# Side-chain mutations in a minibinder against a *Nocardia* three-helix bundle protein

The target was a three-helix bundle dimerization domain-containing protein from *Nocardia*.

Target sequence: MHSPVTSVRPTDLALDQAVALHAAAVRLEDEFDGLVADEAIEQSLRSAYEHVAEHATIDNFLPLLAERYTREWLYALVGQHSDRT

Starting binder sequence: SDEFKETLKRRGDKFEGDLVAAFRAEMRKASSGEERKKVMEGFYEALEYAPEEKREEVIRKAMQ

Predicted starting complex, target first:
Amino acid sequence: MHSPVTSVRPTDLALDQAVALHAAAVRLEDEFDGLVADEAIEQSLRSAYEHVAEHATIDNFLPLLAERYTREWLYALVGQHSDRT
Amino acid sequence: SDEFKETLKRRGDKFEGDLVAAFRAEMRKASSGEERKKVMEGFYEALEYAPEEKREEVIRKAMQ
Repeated sequence: MHSPVTSVRPTDLALDQAVALHAAAVRLEDEFDGLVADEAIEQSLRSAYEHVAEHATIDNFLPLLAERYTREWLYALVGQHSDRT
Repeated sequence: SDEFKETLKRRGDKFEGDLVAAFRAEMRKASSGEERKKVMEGFYEALEYAPEEKREEVIRKAMQ
């Protein structure tokens, strides 16, 4: 018995997932203010969510996983592109 | 072999605390035995992203 999450896409996203992802985006945008554009953060978070959702059967913790992965990627991105002119 | 799991494991020091807090919040929101079972299943799925040596402690803290 298992119920895979088969349609967790941005256009079909449940309200609770969308709310959690919005809150995650706000936290990351505040943390990386002036370092990474909001749109890039939001795109990265969406991509991370889609990745973890693809392999998940339960969605309760997917926003947490997506936020954590995105934060690690942003750290790497910022270290790679330090001090732009 | 999962690059996402390896990335999350590399910096797991805050993740475990956040996972425990999220579990408790989701359990408070659950209004039925079926919803609580779903939260438990999701919690164990998310534990796959934590370092193996930390999982017992995370479970212990979550169940307090």

All structures, and the binding outcomes drawn from them, were computed rather than measured.

## 1. F4M and L19A

Computationally, the binder carrying F4M and L19A bound far less favorably than its parent, the starting design. In the binder's first helix, Phe4 had rested against target Ala48, His51, Val52 and Tyr69, and Leu19 against target Phe61 and Leu64. The mutant could not be placed reliably. Lost hydrophobic packing was a plausible cause, although neither mutation was tested alone.

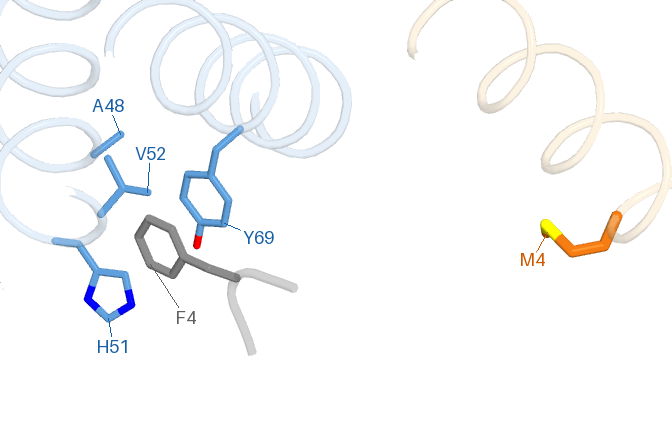
F4M, with the mutant overlaid on the parent's pose, showing the old side chain in gray, the new in orange, and target Ala48, His51, Val52 and Tyr69 in blue. Each close-up shows one of several predicted models, with close polar atoms joined by dashes; the text counts only contacts that most of the models share.

## 2. L19F and F43Q

Set against the parent, the mutant with L19F and F43Q was predicted to bind much more weakly. Binder Leu19 and Phe43 had converged on target Phe61 from the first and second helices. No dependable binding geometry emerged, but enlarging one side chain while making the other polar may have spoiled the hydrophobic seat for that ring.

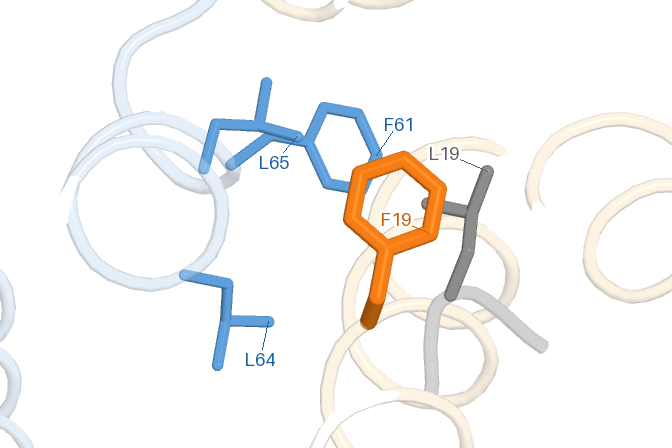
L19F beside target Phe61, Leu64 and Leu65.

## 3. T7F

With T7F, the binder was expected to hold the target less avidly. Thr7, in the binder's first helix, had lain against target Tyr69 and Glu72. The mutant's placement was uncertain, so a poor fit for the larger ring could only be suspected.

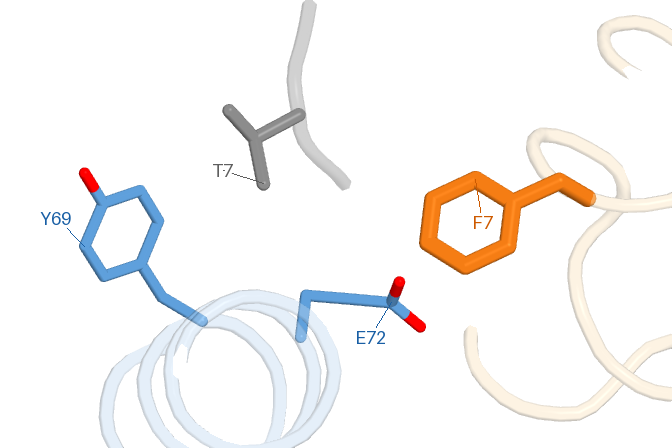
T7F overlaid on the parent's pose, with target Tyr69 and Glu72.

## 4. R11E

Against the target, the R11E mutant performed worse than the parent in prediction. Arg11, in the binder's first helix, had formed a salt bridge with target Glu72 and a backbone hydrogen bond to target Arg68. A glutamate might repel Glu72, although the modelled complex was too uncertain to confirm this.

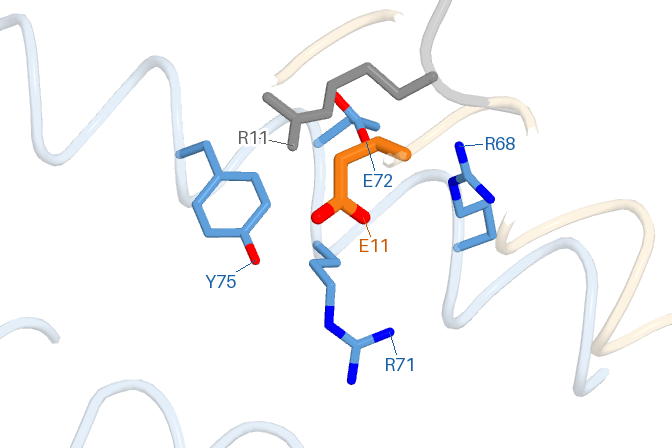
R11E overlaid on the parent's pose, with target Arg68, Arg71, Glu72 and Tyr75.

## 5. F15Y and K38F

The binder carrying F15Y and K38F was computed to bind less favorably than the parent. Its first-helix Phe15 had nestled among target Leu64, Leu65 and Arg68, while second-helix Lys38 had touched target Ile58 and paired with Asp59. The mutations added a hydroxyl at a largely nonpolar contact and removed a complementary charge. Either could have mattered, and no reliable arrangement was obtained.

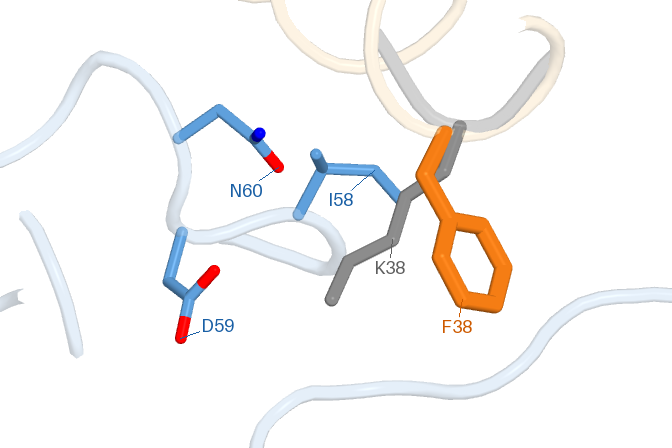
K38F overlaid on the parent's pose, with target Ile58, Asp59 and Asn60.

## 6. F15E and V39F

For F15E with V39F, the prediction was far weaker binding than the parent's, with no well-defined complex. Binder Phe15 had covered target Leu64 and Leu65, where a carboxylate would probably be costly to bury. Val39, in the binder's second helix, had met target Phe61, which an added ring might crowd. The two effects could not be separated.

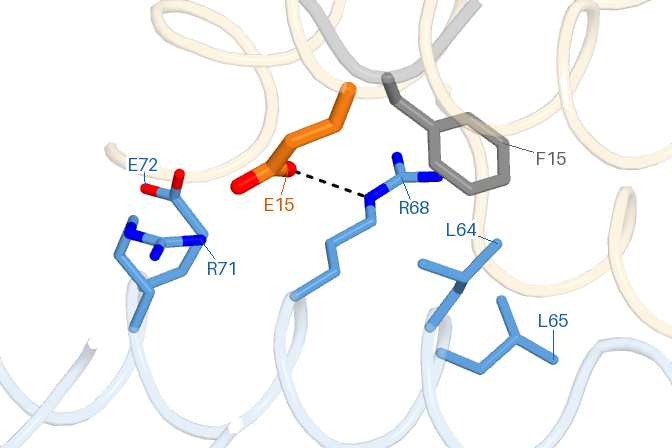
F15E with target Leu64, Leu65, Arg68, Arg71 and Glu72.

## 7. E26Q

With E26Q, the binder was predicted to engage the target more avidly. Glu26, in the binder's first helix, had hydrogen-bonded to target Asn60 and leaned on Phe61. Gln26 kept both interactions and added a hydrogen bond to the Asn60 backbone. An amide can donate hydrogen bonds whereas a carboxylate only accepts them, which probably suited this target loop. The mutant became the parent.

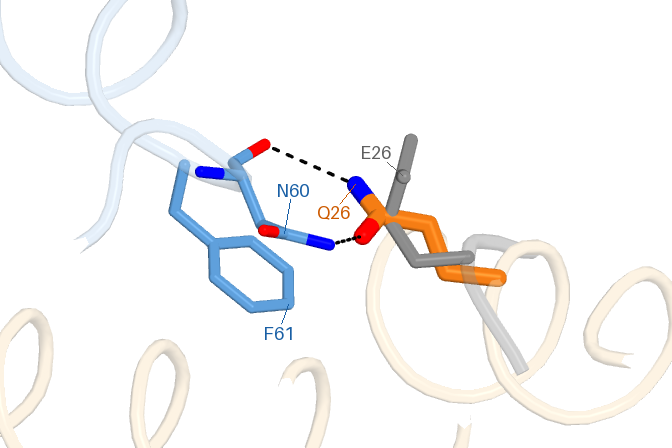
E26Q beside target Asn60 and Phe61.

## 8. T7W

In modelled binding, the T7W mutant performed far worse than the new parent. Binder Thr7 had no persistent target contact in that parent, and the mutant's position was unresolved, so the contacts did not explain the loss. The bulky indole may have been hard to accommodate.

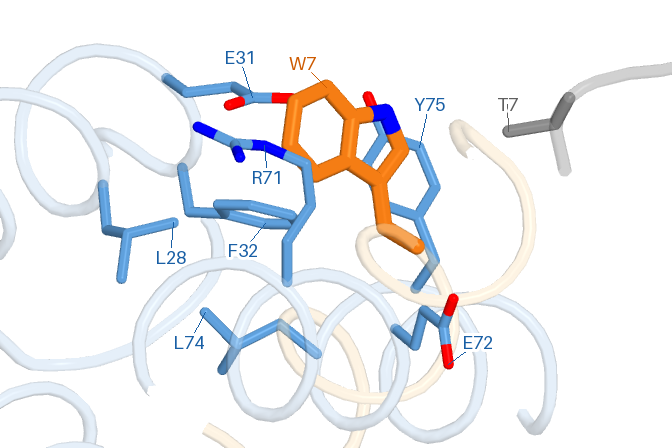
T7W overlaid on the parent's pose, with target Leu28, Glu31, Phe32, Arg71, Glu72, Leu74 and Tyr75.

## 9. E45W

Computationally, the E45W binder compared unfavorably with the parent. Glu45, in the binder's second helix, had hydrogen-bonded to the backbone of target Thr57 and Ile58 and to the Thr57 side chain. Trp45 instead settled against target Ala56, Leu62 and Leu65. This nonpolar contact apparently did not repay the lost polar attachment to the loop.

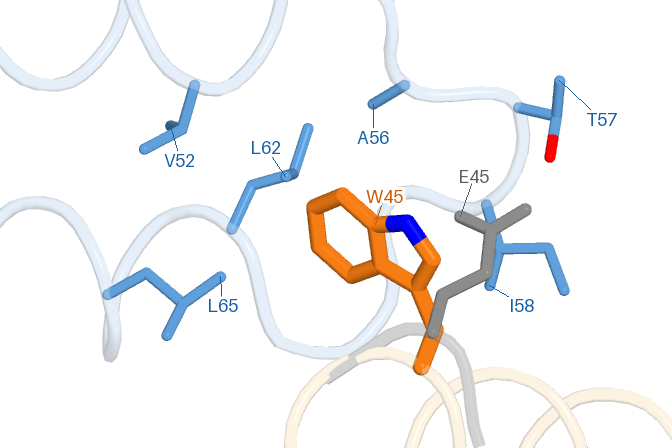
E45W with target Val52, Ala56, Thr57, Ile58, Leu62 and Leu65.

## 10. A22F

Between the A22F mutant and the parent, the mutant was the weaker predicted binder. Ala22, in the binder's first helix, had touched target Phe61, and Phe22 also reached Leu64. Binder Asp18 gained a salt bridge with target Arg68, and binder Lys38 a backbone hydrogen bond to target Asn60. However, binder Leu19 lost contact with Leu64, and binder Gln26 lost its hydrogen bonds to Asn60, suggesting that the rigid ring displaced useful neighbors.

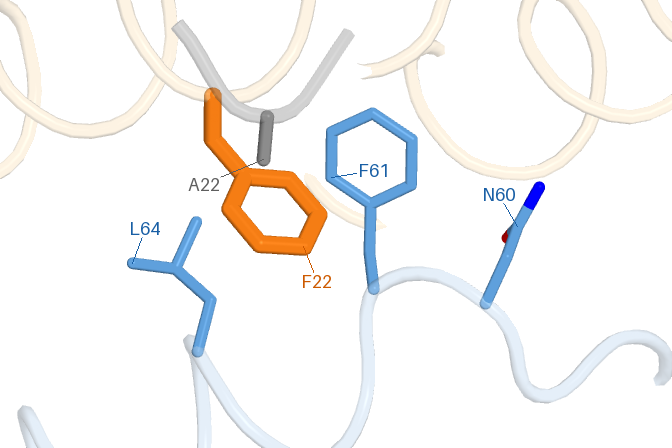
A22F beside target Asn60, Phe61 and Leu64.

## 11. R11N

With R11N, the binder was expected to bind about as before. In this parent, binder Arg11 simply lay against target Glu72. Asn11 preserved that contact, hydrogen-bonded to Glu72 and made a backbone hydrogen bond to target Arg68. These bonds brought no evident benefit, perhaps because they only replaced bonds to water, and the mutation was not kept.

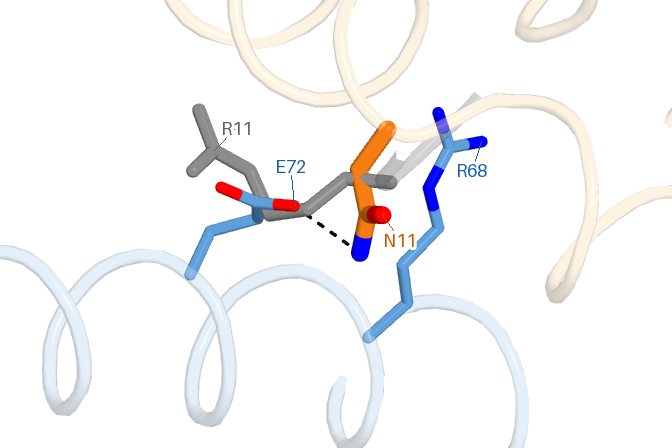
R11N, with the parent overlaid on the mutant's pose, beside target Arg68 and Glu72.

## 12. A22M and E45G

The mutant with A22M and E45G was predicted to perform far worse against the target than the parent. Binder Met22 reached target Leu64 as well as Phe61, but Gly45 retained none of the glutamate's hold on target Thr57 and Ile58. Binder Val39 and Tyr49 also parted from target Phe61 and Val52, respectively. New packing of binder Gln26 against target Asn60 and a salt bridge from binder Lys29 to target Asp16 did not compensate. Glycine, which also tends to destabilize helices, was a plausible but unisolated cause.

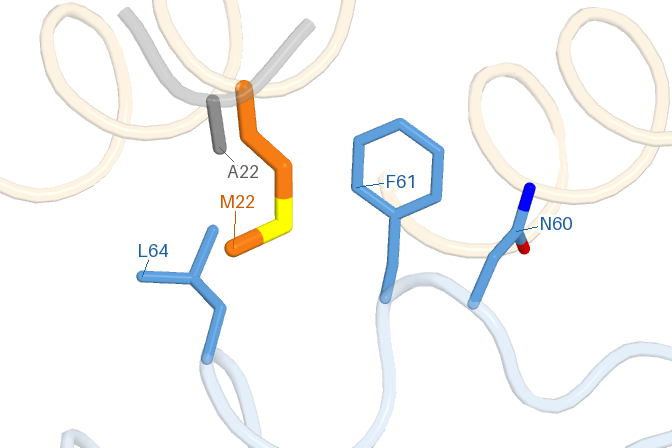
A22M beside target Asn60, Phe61 and Leu64.

## 13. G12N and K38R

Computationally, the binder carrying G12N and K38R bound more favorably than the parent. Its first-helix Gly12 had made no lasting contact, whereas Asn12 hydrogen-bonded to target Arg68. Binder Arg38 kept the lysine's contact with target Ile58 and salt bridge with Asp59, and hydrogen-bonded to Asn60, which the lysine had only touched. Either new bond may have contributed, and both mutations joined E26Q in the parent.

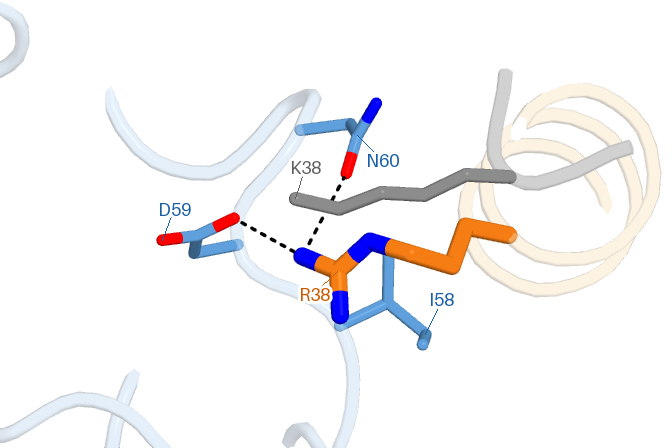
K38R with target Ile58, Asp59 and Asn60.

## 14. R11E

Compared with the updated parent, the R11E mutant had much weaker predicted binding. Binder Arg11 had lain along target Arg71 and Tyr75 and formed a salt bridge with Glu72. Glu11 kept that packing, paired with Arg71 instead and hydrogen-bonded to Tyr75, but came close to target Glu31. Binder Glu45 also lost its bond to the target Ile58 backbone. Charge repulsion and the looser loop contact may have outweighed the gains.

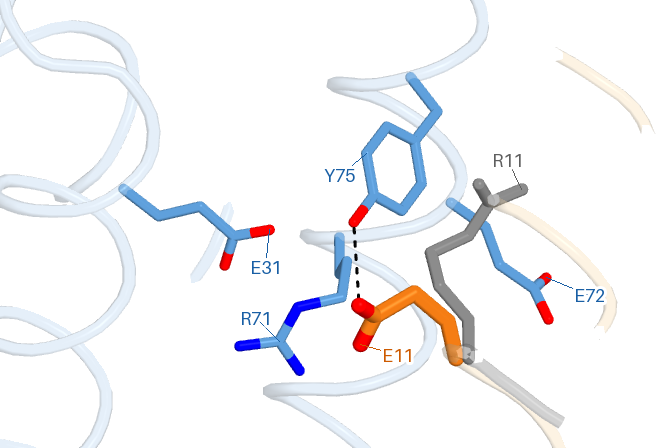
R11E with target Glu31, Arg71, Glu72 and Tyr75.

## 15. L8Y and R38I

With L8Y and R38I, the modelled binder held the target less avidly. Its first-helix Leu8 had only grazed target Glu72, and Tyr8 found no stable partner. Binder Ile38 still met target Ile58 but gave up the salt bridge to Asp59 and the hydrogen bond to Asn60. Those losses offered the likelier explanation, although a cost from Tyr8 could not be excluded.

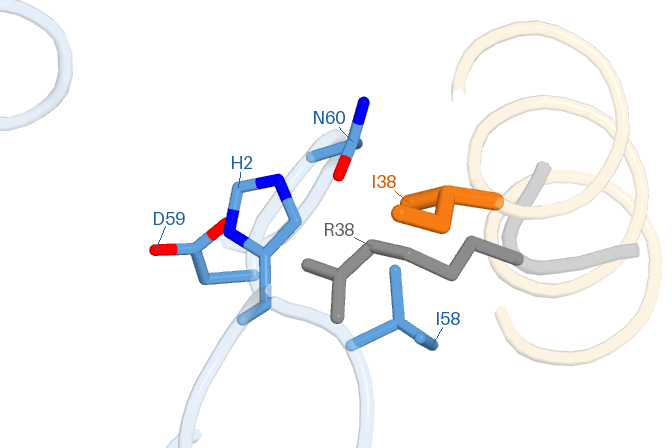
R38I with target His2, Ile58, Asp59 and Asn60.

## 16. T7F

Against the target, the T7F mutant was computed to perform worse than the parent. Binder Thr7 now rested on target Tyr75, as did its replacement, but in the mutant binder Arg11 lost contact with target Arg71. The ring appeared to disturb a neighbor without gaining a partner.

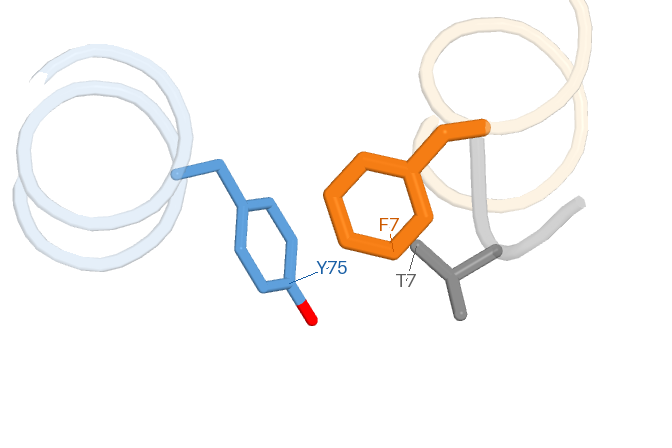
T7F beside target Tyr75.

## 17. R11N

The binder carrying R11N was predicted to bind comparably to the parent. Asn11 maintained contact with target Arg71 and Tyr75 but lacked the salt bridge to Glu72. Binder Lys14 came against Arg71, adding packing while bringing like charges together. The salt bridge thus seemed dispensable, though the parent was retained.

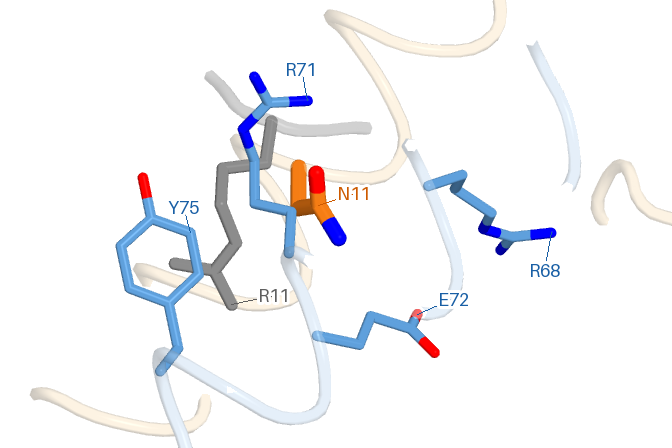
R11N with target Arg68, Arg71, Glu72 and Tyr75.

## 18. F15Y and P51D

For F15Y with P51D, computed binding was far weaker than the parent's. Binder Tyr15 touched target Leu64, Leu65 and Arg68, as phenylalanine had. Pro51, in a binder loop, had brushed Arg68, whereas Asp51 made no consistent contact, and binder Arg11 lost its salt bridge with target Glu72. These changes hardly explained so large a decline. Burial of the hydroxyl or loss of proline's rigidity may have contributed.

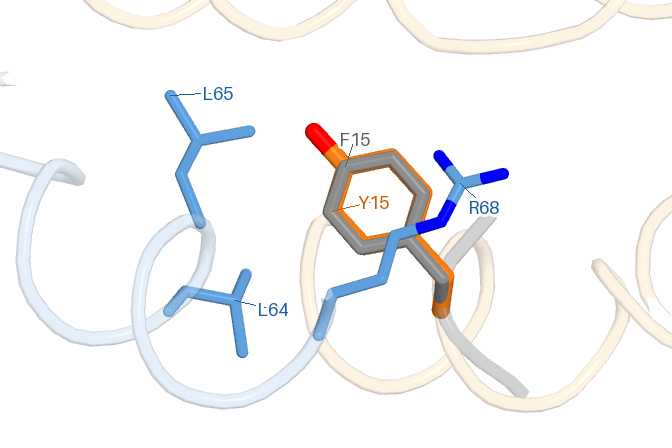
F15Y with target Leu64, Leu65 and Arg68.

## 19. A22Q

With A22Q, the binder was expected to bind more avidly than the parent. Binder Gln22 kept alanine's contact with target Phe61 and extended to Leu64. Phenylalanine and methionine had also reached Leu64, so reach alone was no guarantee. The flexible glutamine probably helped by adding contact while binder Leu19 and Gln26 kept theirs. The mutation was carried forward.

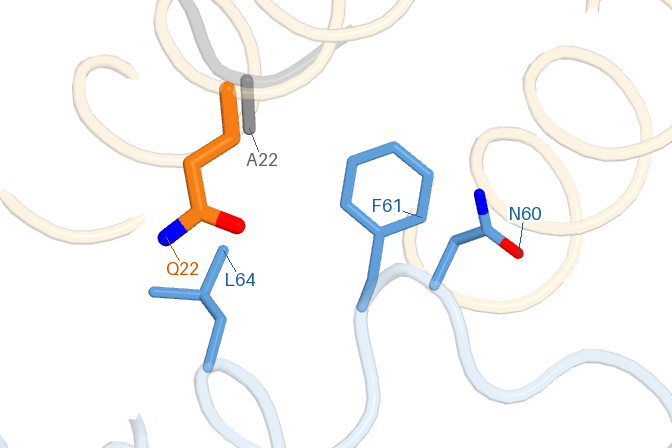
A22Q beside target Asn60, Phe61 and Leu64.

## The final design and the target's preferences

The best design combined G12N, A22Q, E26Q and K38R. Its interface was modelled with confidence, and its predicted binding was far better than that of the starting design.

Final binder sequence: SDEFKETLKRRNDKFEGDLVAQFRAQMRKASSGEERKRVMEGFYEALEYAPEEKREEVIRKAMQ

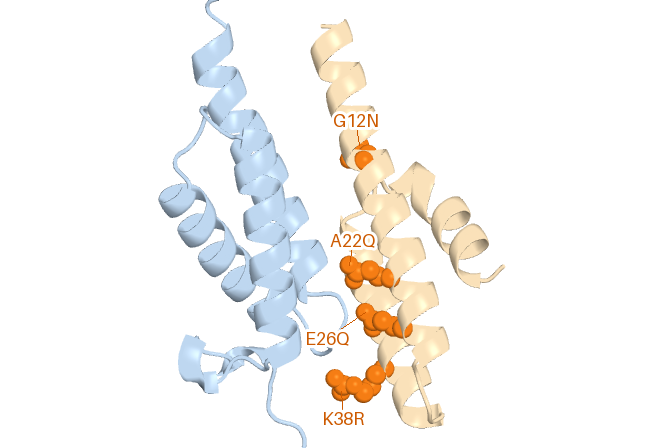
The whole final complex, with the target in pale blue, the binder in pale orange and side chains that differ from the start as orange spheres.

The predictions favored a hydrophobic center around target Phe61, Leu64 and Leu65, supplied by binder Phe15, Leu19, Phe23, Val39, Phe43, Ala46 and Tyr49. Every mutant that altered this group fared worse, although each carried two mutations. Beside it, binder position 22 was better served by glutamine than by alanine or phenylalanine.

Around that center, the predictions favored polar side chains matched to the target: an amide at binder position 26 for target Asn60, and glutamate at 45 for the loop at target Thr57. Asparagine at 12 and arginine at 38 were favored as a pair. In the final model the former bonded to target Arg68, while the latter retained only its contact with target Ile58.

Near target Tyr75, binder position 7 did best as a small threonine, and position 11 accepted arginine or asparagine. The changes to avoid, by these predictions, were aromatic bulk at binder positions 7 and 22, negative charge at 11, loss of the glutamate at 45 and, less certainly, a hydrophobic replacement for the positive charge at 38.